Q: The target is ribonuclease P/MRP protein subunit POP5, from Fabales.

Target sequence: MVGFKNRYMVMEVFLNPNRDQVAVAPIILTRSNVTAAIKDSILLNFGECGLGSALGAFQVKYVNSDTNLCVIRTSREDHQKVWCAITMITNIASYPVIFNMLDLSGSIKACKTAALKCEESKFEQFKLLLGDRLSPDDTKRMNKNIENIKILEH

Starting minibinder: SMFFYSESFQVAYRFRRILNKNGVEARLIRTPSGDFLVEAGVDRLEDLPEEAQEFLRENASKIEALN

A model of the two together, with the target as the first chain:
């Protein structure tokens, strides 16, 4: 990874068990709400200067609302700051969450390989556990998300 | 690990919470169909805390062990 200007974080998001009233409905993770949560945390923890320096390279490149897998790009220089800000996130919207890093890569190619491995492993687990509960439409959507990873660019 | 299936977010959420409260690692996972799995860090039903086993009995129509 030495020499690469960007860092790609493959992360998963978990729901926190602490809120009985979140039992009304689960949150649906999107690129937009994950982006907002991270930017708000960078601002809160590192100020406007910290956010400003990070914004040039920062992008949430992929979110799968079924697996809660996220791919996040930062600069090499800002990745520790961005990761710290992510660890400080307690909620997305009103819903409590925890982020877990699965991979840190310097290249989009290595990131895509790691993300595909994670998603394919989760899809195989869903097939084994769910059997007939998994509809053809569910399978089609999972395959589309795999294709969306394959087409990711810098 | 054991997996538990429910169509109800509230039931799955409460079951995972009961497991964590009683020292069992557990994760709530949303399925592609929009239902829920609870992954529990035990190998057998009898290894679950008594509170968790009681919850499964009380909610047997809404949550089930897989495999």
């Amino acid at each position: 990874m030495v020499g690469f200007k960007n860092r790609y974080m493959v992360m998963e998001v978990f729901l926190n068990p602490n809120r009985d009233q979140v039992a009304v409905a689960p949150i649906i993770l999107t690129r937009s709400n994950v982006t907002a949560a991270i930017k708000d945390s960078i601002l809160l923890n590192f100020g406007e200067c910290g956010l400003g320096s990070a914004l040039g390279a920062f992008q949430v490149k992929y979110v799968n609302s079924d697996t809660n897998l996220c791919v996040i790009r930062t600069s090499r220089e800002d990745h520790q700051k961005v990761w710290c800000a992510i660890t400080m996130i307690t909620n997305i919207a009103s819903y409590p969450v925890i982020f877990n890093m699965l991979d840190l890569s310097g290249s989009i190619k290595a990131c895509k390989t790691a993300a595909l491995k994670c998603e394919e492993s989760k899809f195989e687990q869903f097939k084994l556990l769910l059997g007939d509960r998994l509809s053809p439409d569910d399978t089609k959507r999972m395959n589309k998300n795999i294709e969306n990873i394959k087409i990711l660019e810098h | 690990s054991m997996f538990f299936y429910s169509e109800s977010f509230q039931v799955a959420y409460r079951f995972r919470r009961i497991l964590n409260k009683n020292g069992v690692e557990a994760r709530l996972i949303r399925t592609p169909s929009g239902d829920f799995l609870v992954e529990a860090g035990v190998d057998r039903l009898e290894d679950l805390p008594e509170e968790a086993q009681e919850f499964l009995r009380e909610n047997a129509s809404k949550i089930e062990a897989l495999n």

A: Every structure and outcome here is an unverified prediction from a structural model, with nothing measured.

Q: The binder's Thr31 rests on target Leu130. Its loop residue Pro32 nestles among target Phe126, Leu134, Asp138 and Met142, with a backbone hydrogen bond to Arg141. Could T31L/P32K cost the binder some of its grip?

A: Yes, the predicted grip loosens greatly, and the mutant has no reliable placement. A charged lysine probably suits that largely greasy site poorly, though leucine's bulk could also be responsible. The start remains the working design.

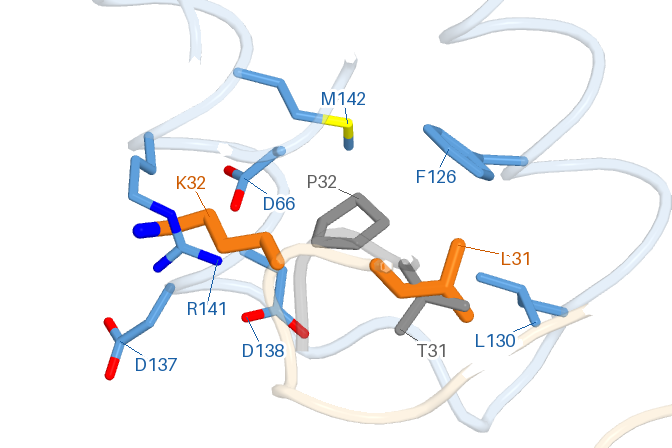
T31L/P32K overlaid on the earlier pose near target Phe126, Leu130 and Met142, with old side chains gray, new ones orange and target residues blue. Here and below, any dashes link polar atoms that lie close in one sampled model; the discussion ignores those that don't recur across predictions.

Q: Binder Tyr13, in the first helix, lies against target Val22, while loop residue Ser33 grazes target Arg133, Asp138 and Arg141. Does Y13H/S33E help or hurt?

A: It hurts badly in the prediction, leaving the binding geometry uncertain. Glutamate may be repelled by target Asp138, but the two replacements cannot be judged separately. Neither is kept.

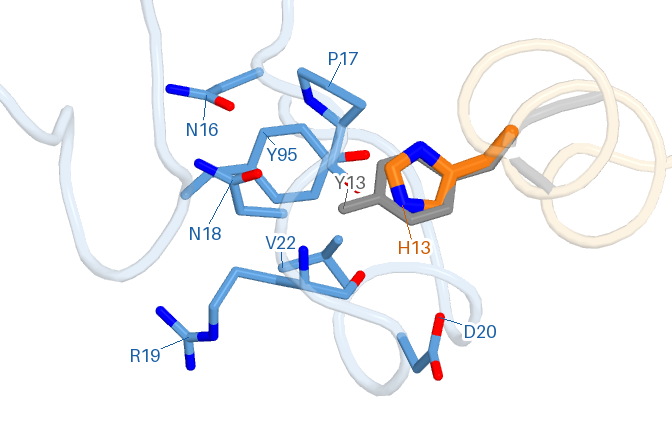
Y13H overlaid on the earlier pose near target Pro17, Arg19 and Val22.

Q: The binder's helical Gln10 hydrogen-bonds to the backbone of target Ala23. How would you characterise the impact of Q10E on the bound state?

A: The modelled bound state is essentially unaltered. Glutamate makes no lasting contact, suggesting that the bond contributes little. The working design keeps Gln10.

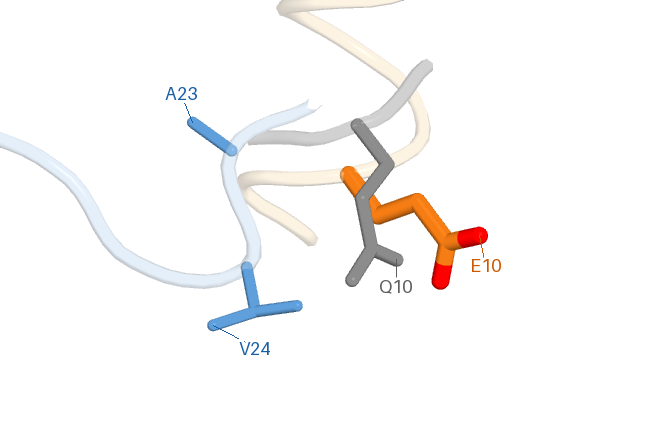
Q10E beside target Ala23 and Val24.

Q: Binder Phe3, on the first strand, covers target Gln125 and Leu129, and loop residue Glu64 forms a salt bridge with target Arg133. If F3T/E64L were the only difference from the working design, would binding remain the same?

A: No, predicted binding would decrease, and the mutant cannot be placed with confidence. Losing the ring, the charge or both could explain it. The pair is dropped.

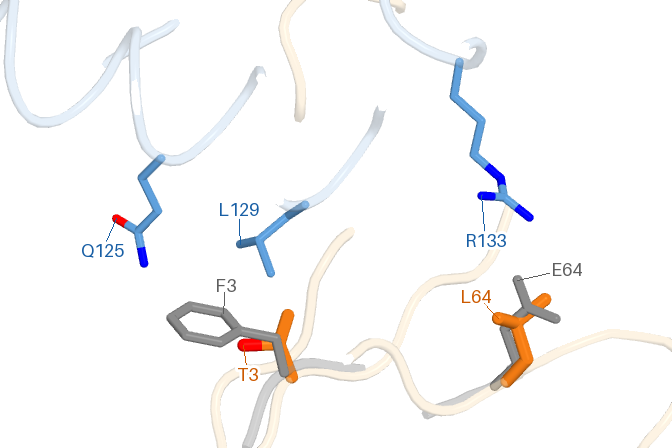
F3T/E64L with target Gln125, Leu129 and Arg133.

Q: Binder Arg14, in the first helix, has no regular partner on the target, and Phe36, on the third strand, leans on target Pro26. Could R14E/F36Y weaken the grip?

A: No, the computed grip stays about as before. Glu14 is also unengaged, and Tyr36 still meets Pro26, so either ring seems to serve. Binder Gln10 loses its hydrogen bond, again at no evident cost. The working design is unchanged.

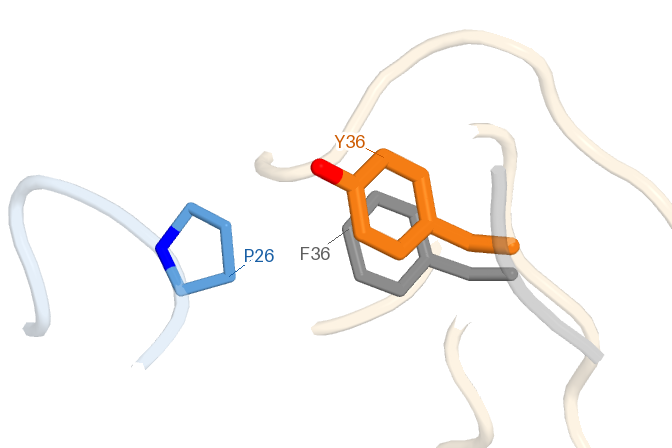
F36Y next to target Pro26.

Q: The binder's helical Phe9 contacts target Ala23, Ala25 and Pro26, while Asp35, on the third strand, makes no lasting contact. Does F9Y/D35G help or hurt?

A: It is predicted to help, and this becomes the working design. Tyr9 keeps those neighbours and adds target Val24. Binder Arg30 gains target Pro26, and binder Pro32 trades target Asp138 for Asp66. Tyrosine may fit this loop better, or glycine, though still out of contact, may ease the nearby turn.

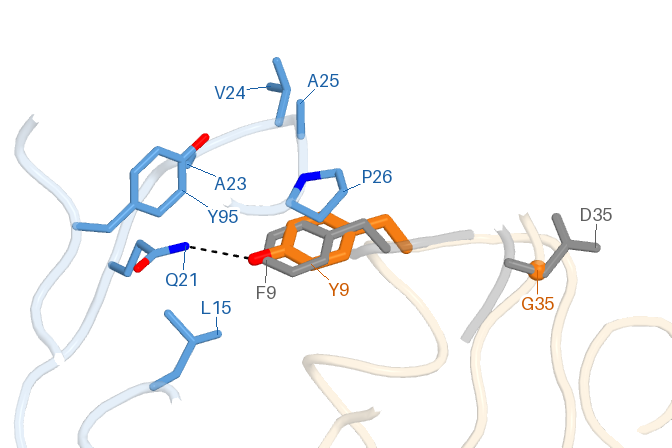
F9Y/D35G with target Ala23, Val24, Ala25, Pro26 and Tyr95.

Q: On the binder's second strand, Arg30 touches target Pro26, hydrogen-bonds to Ser65 and pairs with Asp66, while Thr31 meets target Leu130. What does R30H/T31H do to the bound state?

A: The modelled bound state is strongly destabilised, with no dependable pose. Histidine lacks arginine's reach and steady charge, and may be too bulky in place of threonine. Both replacements are discarded.

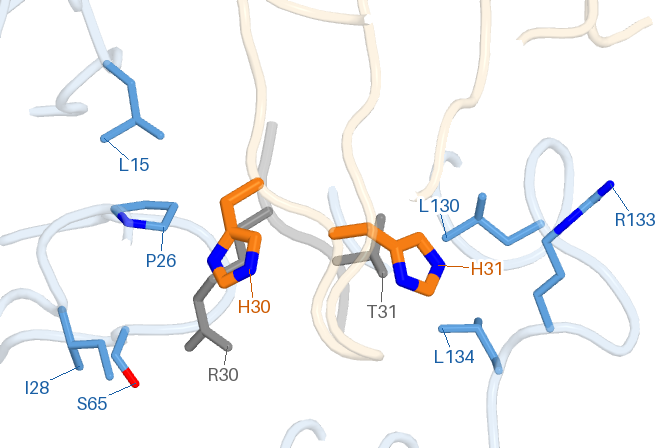
R30H/T31H with target Pro26, Ser65 and Leu130.

Q: The binder's terminal Asn67 has no stable target contact. With N67T as the only difference, would binding remain the same?

A: Yes, predicted binding would be much the same. Threonine is equally unengaged, as might be expected at a loose chain end. Asn67 stays.

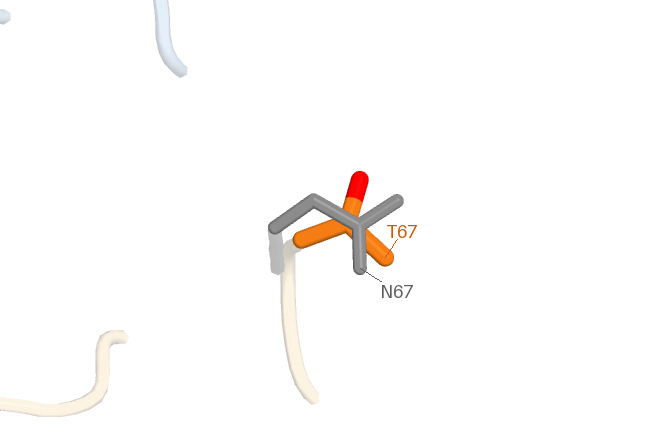
N67T, with no target residue close enough to draw.

Q: Binder Leu28, on the second strand, brushes target Leu15, and Glu64 pairs with target Arg133. Could L28M/E64Q cost some grip?

A: Yes, the predicted grip loosens. Met28 still only brushes Leu15, while neutral Gln64 lets go of Arg133. Binder Asn20 also loses target Pro17, and binder Arg27 its salt bridge to target Glu12. The missing charge is a plausible cause, though methionine may contribute. The mutant is set aside.

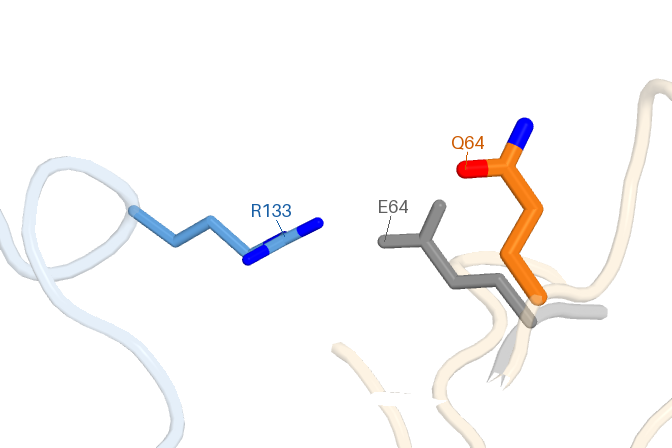
E64Q beside target Arg133.

Q: Binder Phe3 lies across target Gln125 and Leu129. Does F3L help or hurt?

A: It hurts greatly, according to the model. Leucine keeps Leu129 but loses Gln125, and binder Arg30 loses its hydrogen bond to target Ser65. A broad, flat ring apparently suits this helix surface better than a smaller hydrophobic group. Phe3 stays.

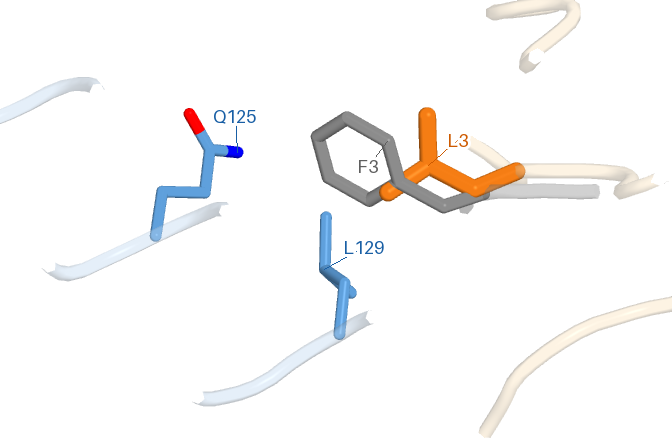
F3L with target Gln125 and Leu129.

Q: Binder Tyr13 now rests against target Gln21 and hydrogen-bonds to its backbone. How does Y13E affect the bound state?

A: The computed bound state is stabilised, and Y13E joins the working design. Glu13 contacts target Pro17, and binder Tyr9 gains a hydrogen bond to target Tyr95. This comes despite binder Phe3, Asn20 and Arg27 losing target Gln125, Pro17 and Glu12, respectively. Removing the ring may let the target loop settle around Tyr9.

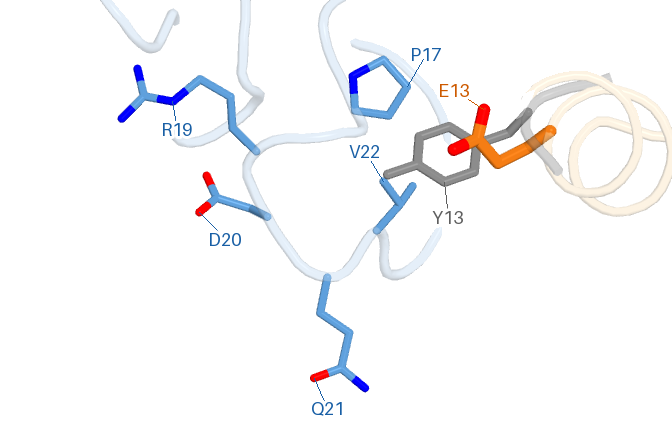
Y13E with target Pro17, Arg19 and Gln21.

Q: Binder Pro32 sits among target Asp66, Phe126, Leu134 and Met142, its backbone bonded to Arg141. If P32F were the only difference, would binding remain the same?

A: No, predicted binding would fall sharply. Phenylalanine keeps all those contacts and adds target Thr67, Phe123 and Asp138, so the contacts alone do not explain it. Proline's compact ring may fit better and hold the loop in shape. Pro32 is retained.

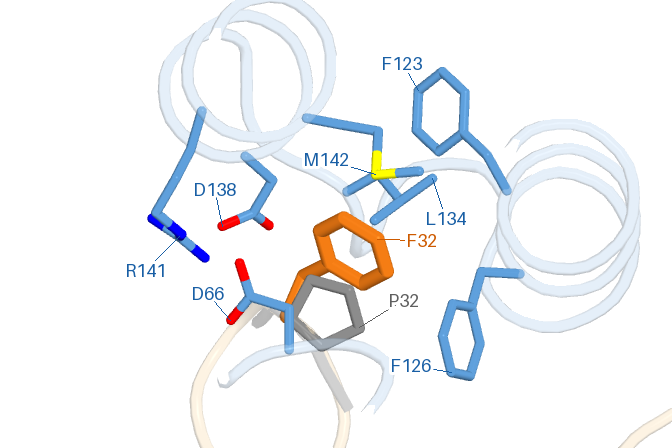
P32F among target Asp66, Phe123, Phe126, Leu134 and Met142.

Q: Binder Leu28 now presses against target Leu15. Could L28I loosen the grip?

A: Yes, the modelled grip loosens, so Leu28 stays. Isoleucine, branching nearer the backbone, seems unable to reach Leu15. Binder Tyr9 gains target Ala23 but loses its bond to Tyr95, and binder Arg27 leaves target Phe14. Binder Glu13 switches from target Pro17 to a salt bridge with Arg19, which also comes near the like-charged binder Arg16.

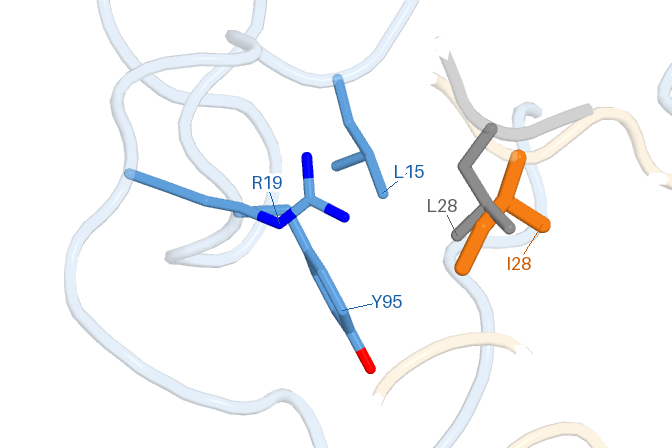
L28I with target Leu15, Arg19 and Tyr95.

Q: The binder's helical Arg16 hydrogen-bonds to target Asn18. Does R16Y help or hurt?

A: It is predicted to hurt and is not kept. Tyrosine touches target Leu15 and Pro17 and bonds to the Leu15 backbone. Binder Phe3 and Asn20 regain contacts, but binder Glu13 shifts from target Pro17 to Leu15, and binder Arg27 loses target Phe14. The stiff ring may disturb a fit that flexible arginine allows.

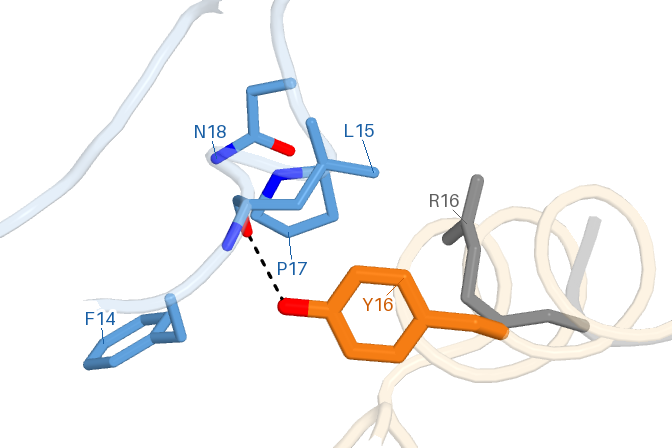
R16Y with target Leu15, Pro17 and Asn18.

Q: Binder Phe36 meets target Pro26, and Leu66, in the binder's tail, meets target Leu129. What is the impact of F36V/L66V on the bound state?

A: The predicted bound state is destabilised, and the pair is rejected. Val66 keeps Leu129, but Val36 falls short of Pro26, making it the likelier cause. Gains by binder Arg16, Arg30 and Leu37, with target Pro17, Asp66 and Leu129 respectively, apparently do not compensate.

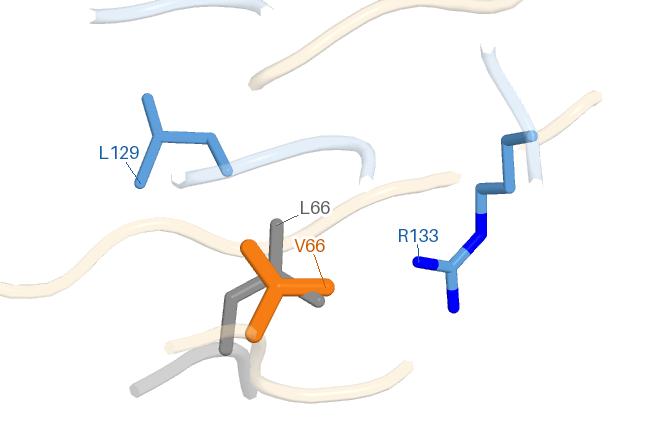
L66V near target Leu129 and Arg133.

Q: Binder Arg17, in the first helix, skims target Asp20, Gln21 and Val22, while Glu50, in the second, has no regular target partner. With R17E/E50P as the only difference, would binding remain the same?

A: No, predicted binding would increase, and both replacements enter the working design. Glu17 just grazes target Arg19, Pro50 stays out of contact, and binder Arg16 gains a hydrogen bond to the backbone of target Pro17. Negative charge may suit Arg19, or proline may steady the start of its helix; neither can be credited alone.

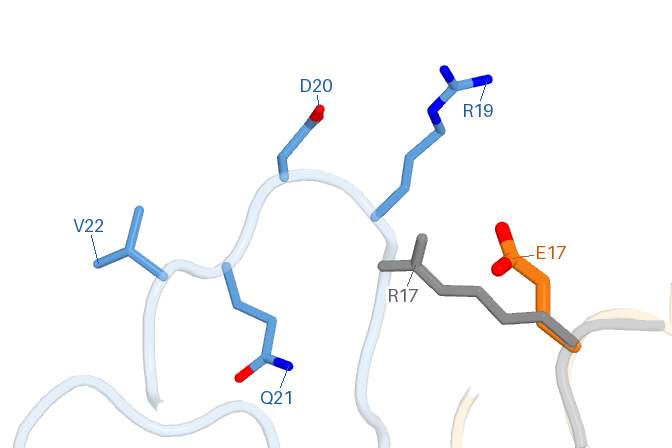
R17E with target Arg19, Asp20, Gln21 and Val22.

Q: Binder Phe36 still leans on target Pro26. Could F36K cost some grip?

A: Yes, the computed grip loosens greatly, so Phe36 stays. Lysine still reaches Pro26, while binder Thr31 loses target Phe126 and binder Pro32 gains target Asp138. Together with the tyrosine and valine mutants, this suggests that Pro26 favors an aromatic face.

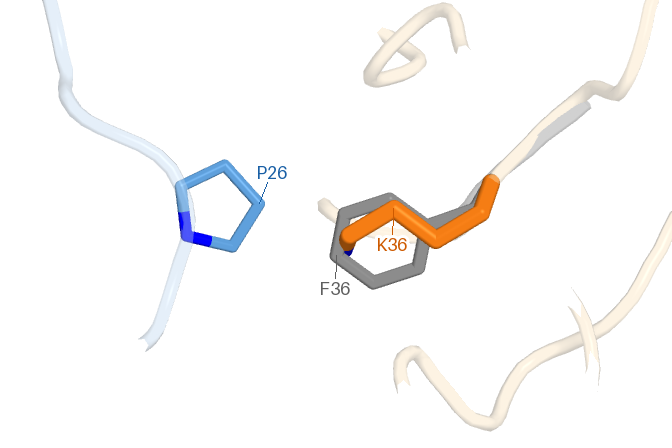
F36K beside target Pro26.

Q: Binder Tyr5, on the first strand, contacts target Leu130 and Arg133, and binder Arg16 bonds to the backbone of target Pro17. Does Y5P/R16A help or hurt?

A: It hurts severely in the prediction, and neither is kept. Pro5 touches only Arg133, and Ala16 makes no lasting contact. Binder Leu28 gains target Pro17, but binder Leu37 loses target Phe126 and binder Glu64 loses its salt bridge. Proline, lacking a backbone NH, may distort the sheet, though losing arginine could matter too.

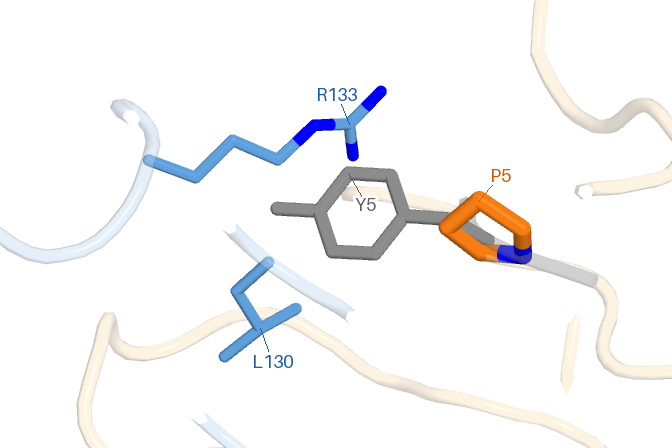
Y5P with target Leu130 and Arg133.

Q: Binder Tyr9 contacts target Val24, Ala25, Pro26 and Tyr95, and hydrogen-bonds to Gln21 and Tyr95. Leu37, on the binder's third strand, touches target Phe126. How does Y9L/L37H affect the bound state?

A: The modelled bound state is greatly destabilised, with no trustworthy placement. Leucine lacks tyrosine's ring and hydroxyl, and histidine brings polarity to a hydrophobic contact; either could be responsible. The working design stands.

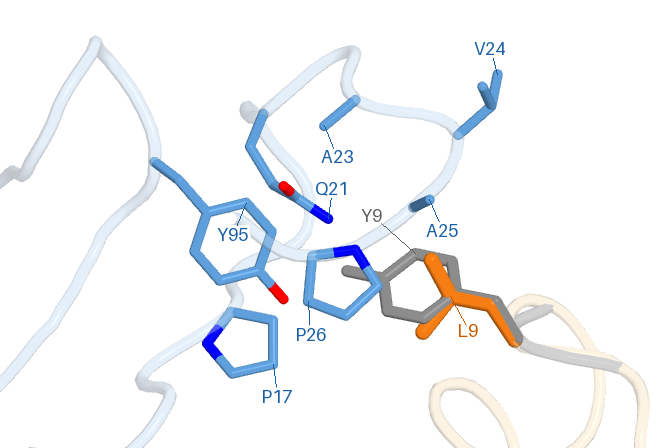
Y9L overlaid on the earlier pose near target Gln21, Val24, Pro26 and Tyr95.

Q: Which design is best overall?

A: The one carrying F9Y/Y13E/R17E/D35G/E50P. It is predicted to bind far better than the start, with a confidently modelled interface.

Final sequence: SMFFYSESYQVAERFREILNKNGVEARLIRTPSGGFLVEAGVDRLEDLPPEAQEFLRENASKIEALN

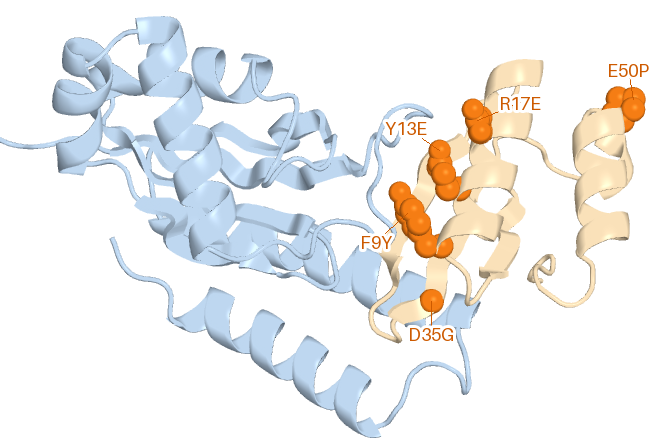
The whole final complex, with the target pale blue, the binder pale orange and side chains that differ from the start as orange spheres.

Q: What does this target want from a binder?

A: The predictions favor hydrophobic cover over the target's helical patch of Phe126, Leu129 and Leu130, supplied by binder Phe3, Tyr5, Ile29, Thr31, Leu37 and Leu66. They also favor compact Pro32 beside target Leu134 and Met142. Single replacements support Phe3 and Pro32 most directly.

Around the target's stretch from Leu15 to Pro26, they favor a ring at binder position 36, leucine at 28, flexible arginine at 16 and glutamate over tyrosine at 13. Binder Tyr9 offers both a ring and hydrogen bonds here. It arrived with Gly35, as Glu17 did with Pro50, so individual credit is uncertain. Binder Arg30 near target Ser65, and Glu64 opposite target Arg133, look worth keeping, although both were only changed in pairs.

The predictions argue against shrinking the binder's aromatic anchors, enlarging Pro32, or putting charged or polar groups at its hydrophobic contacts. Binder positions 10, 14 and 67 appear tolerant of the replacements tried. Extra contacts alone, as P32F and R16Y show, do not ensure better predicted binding.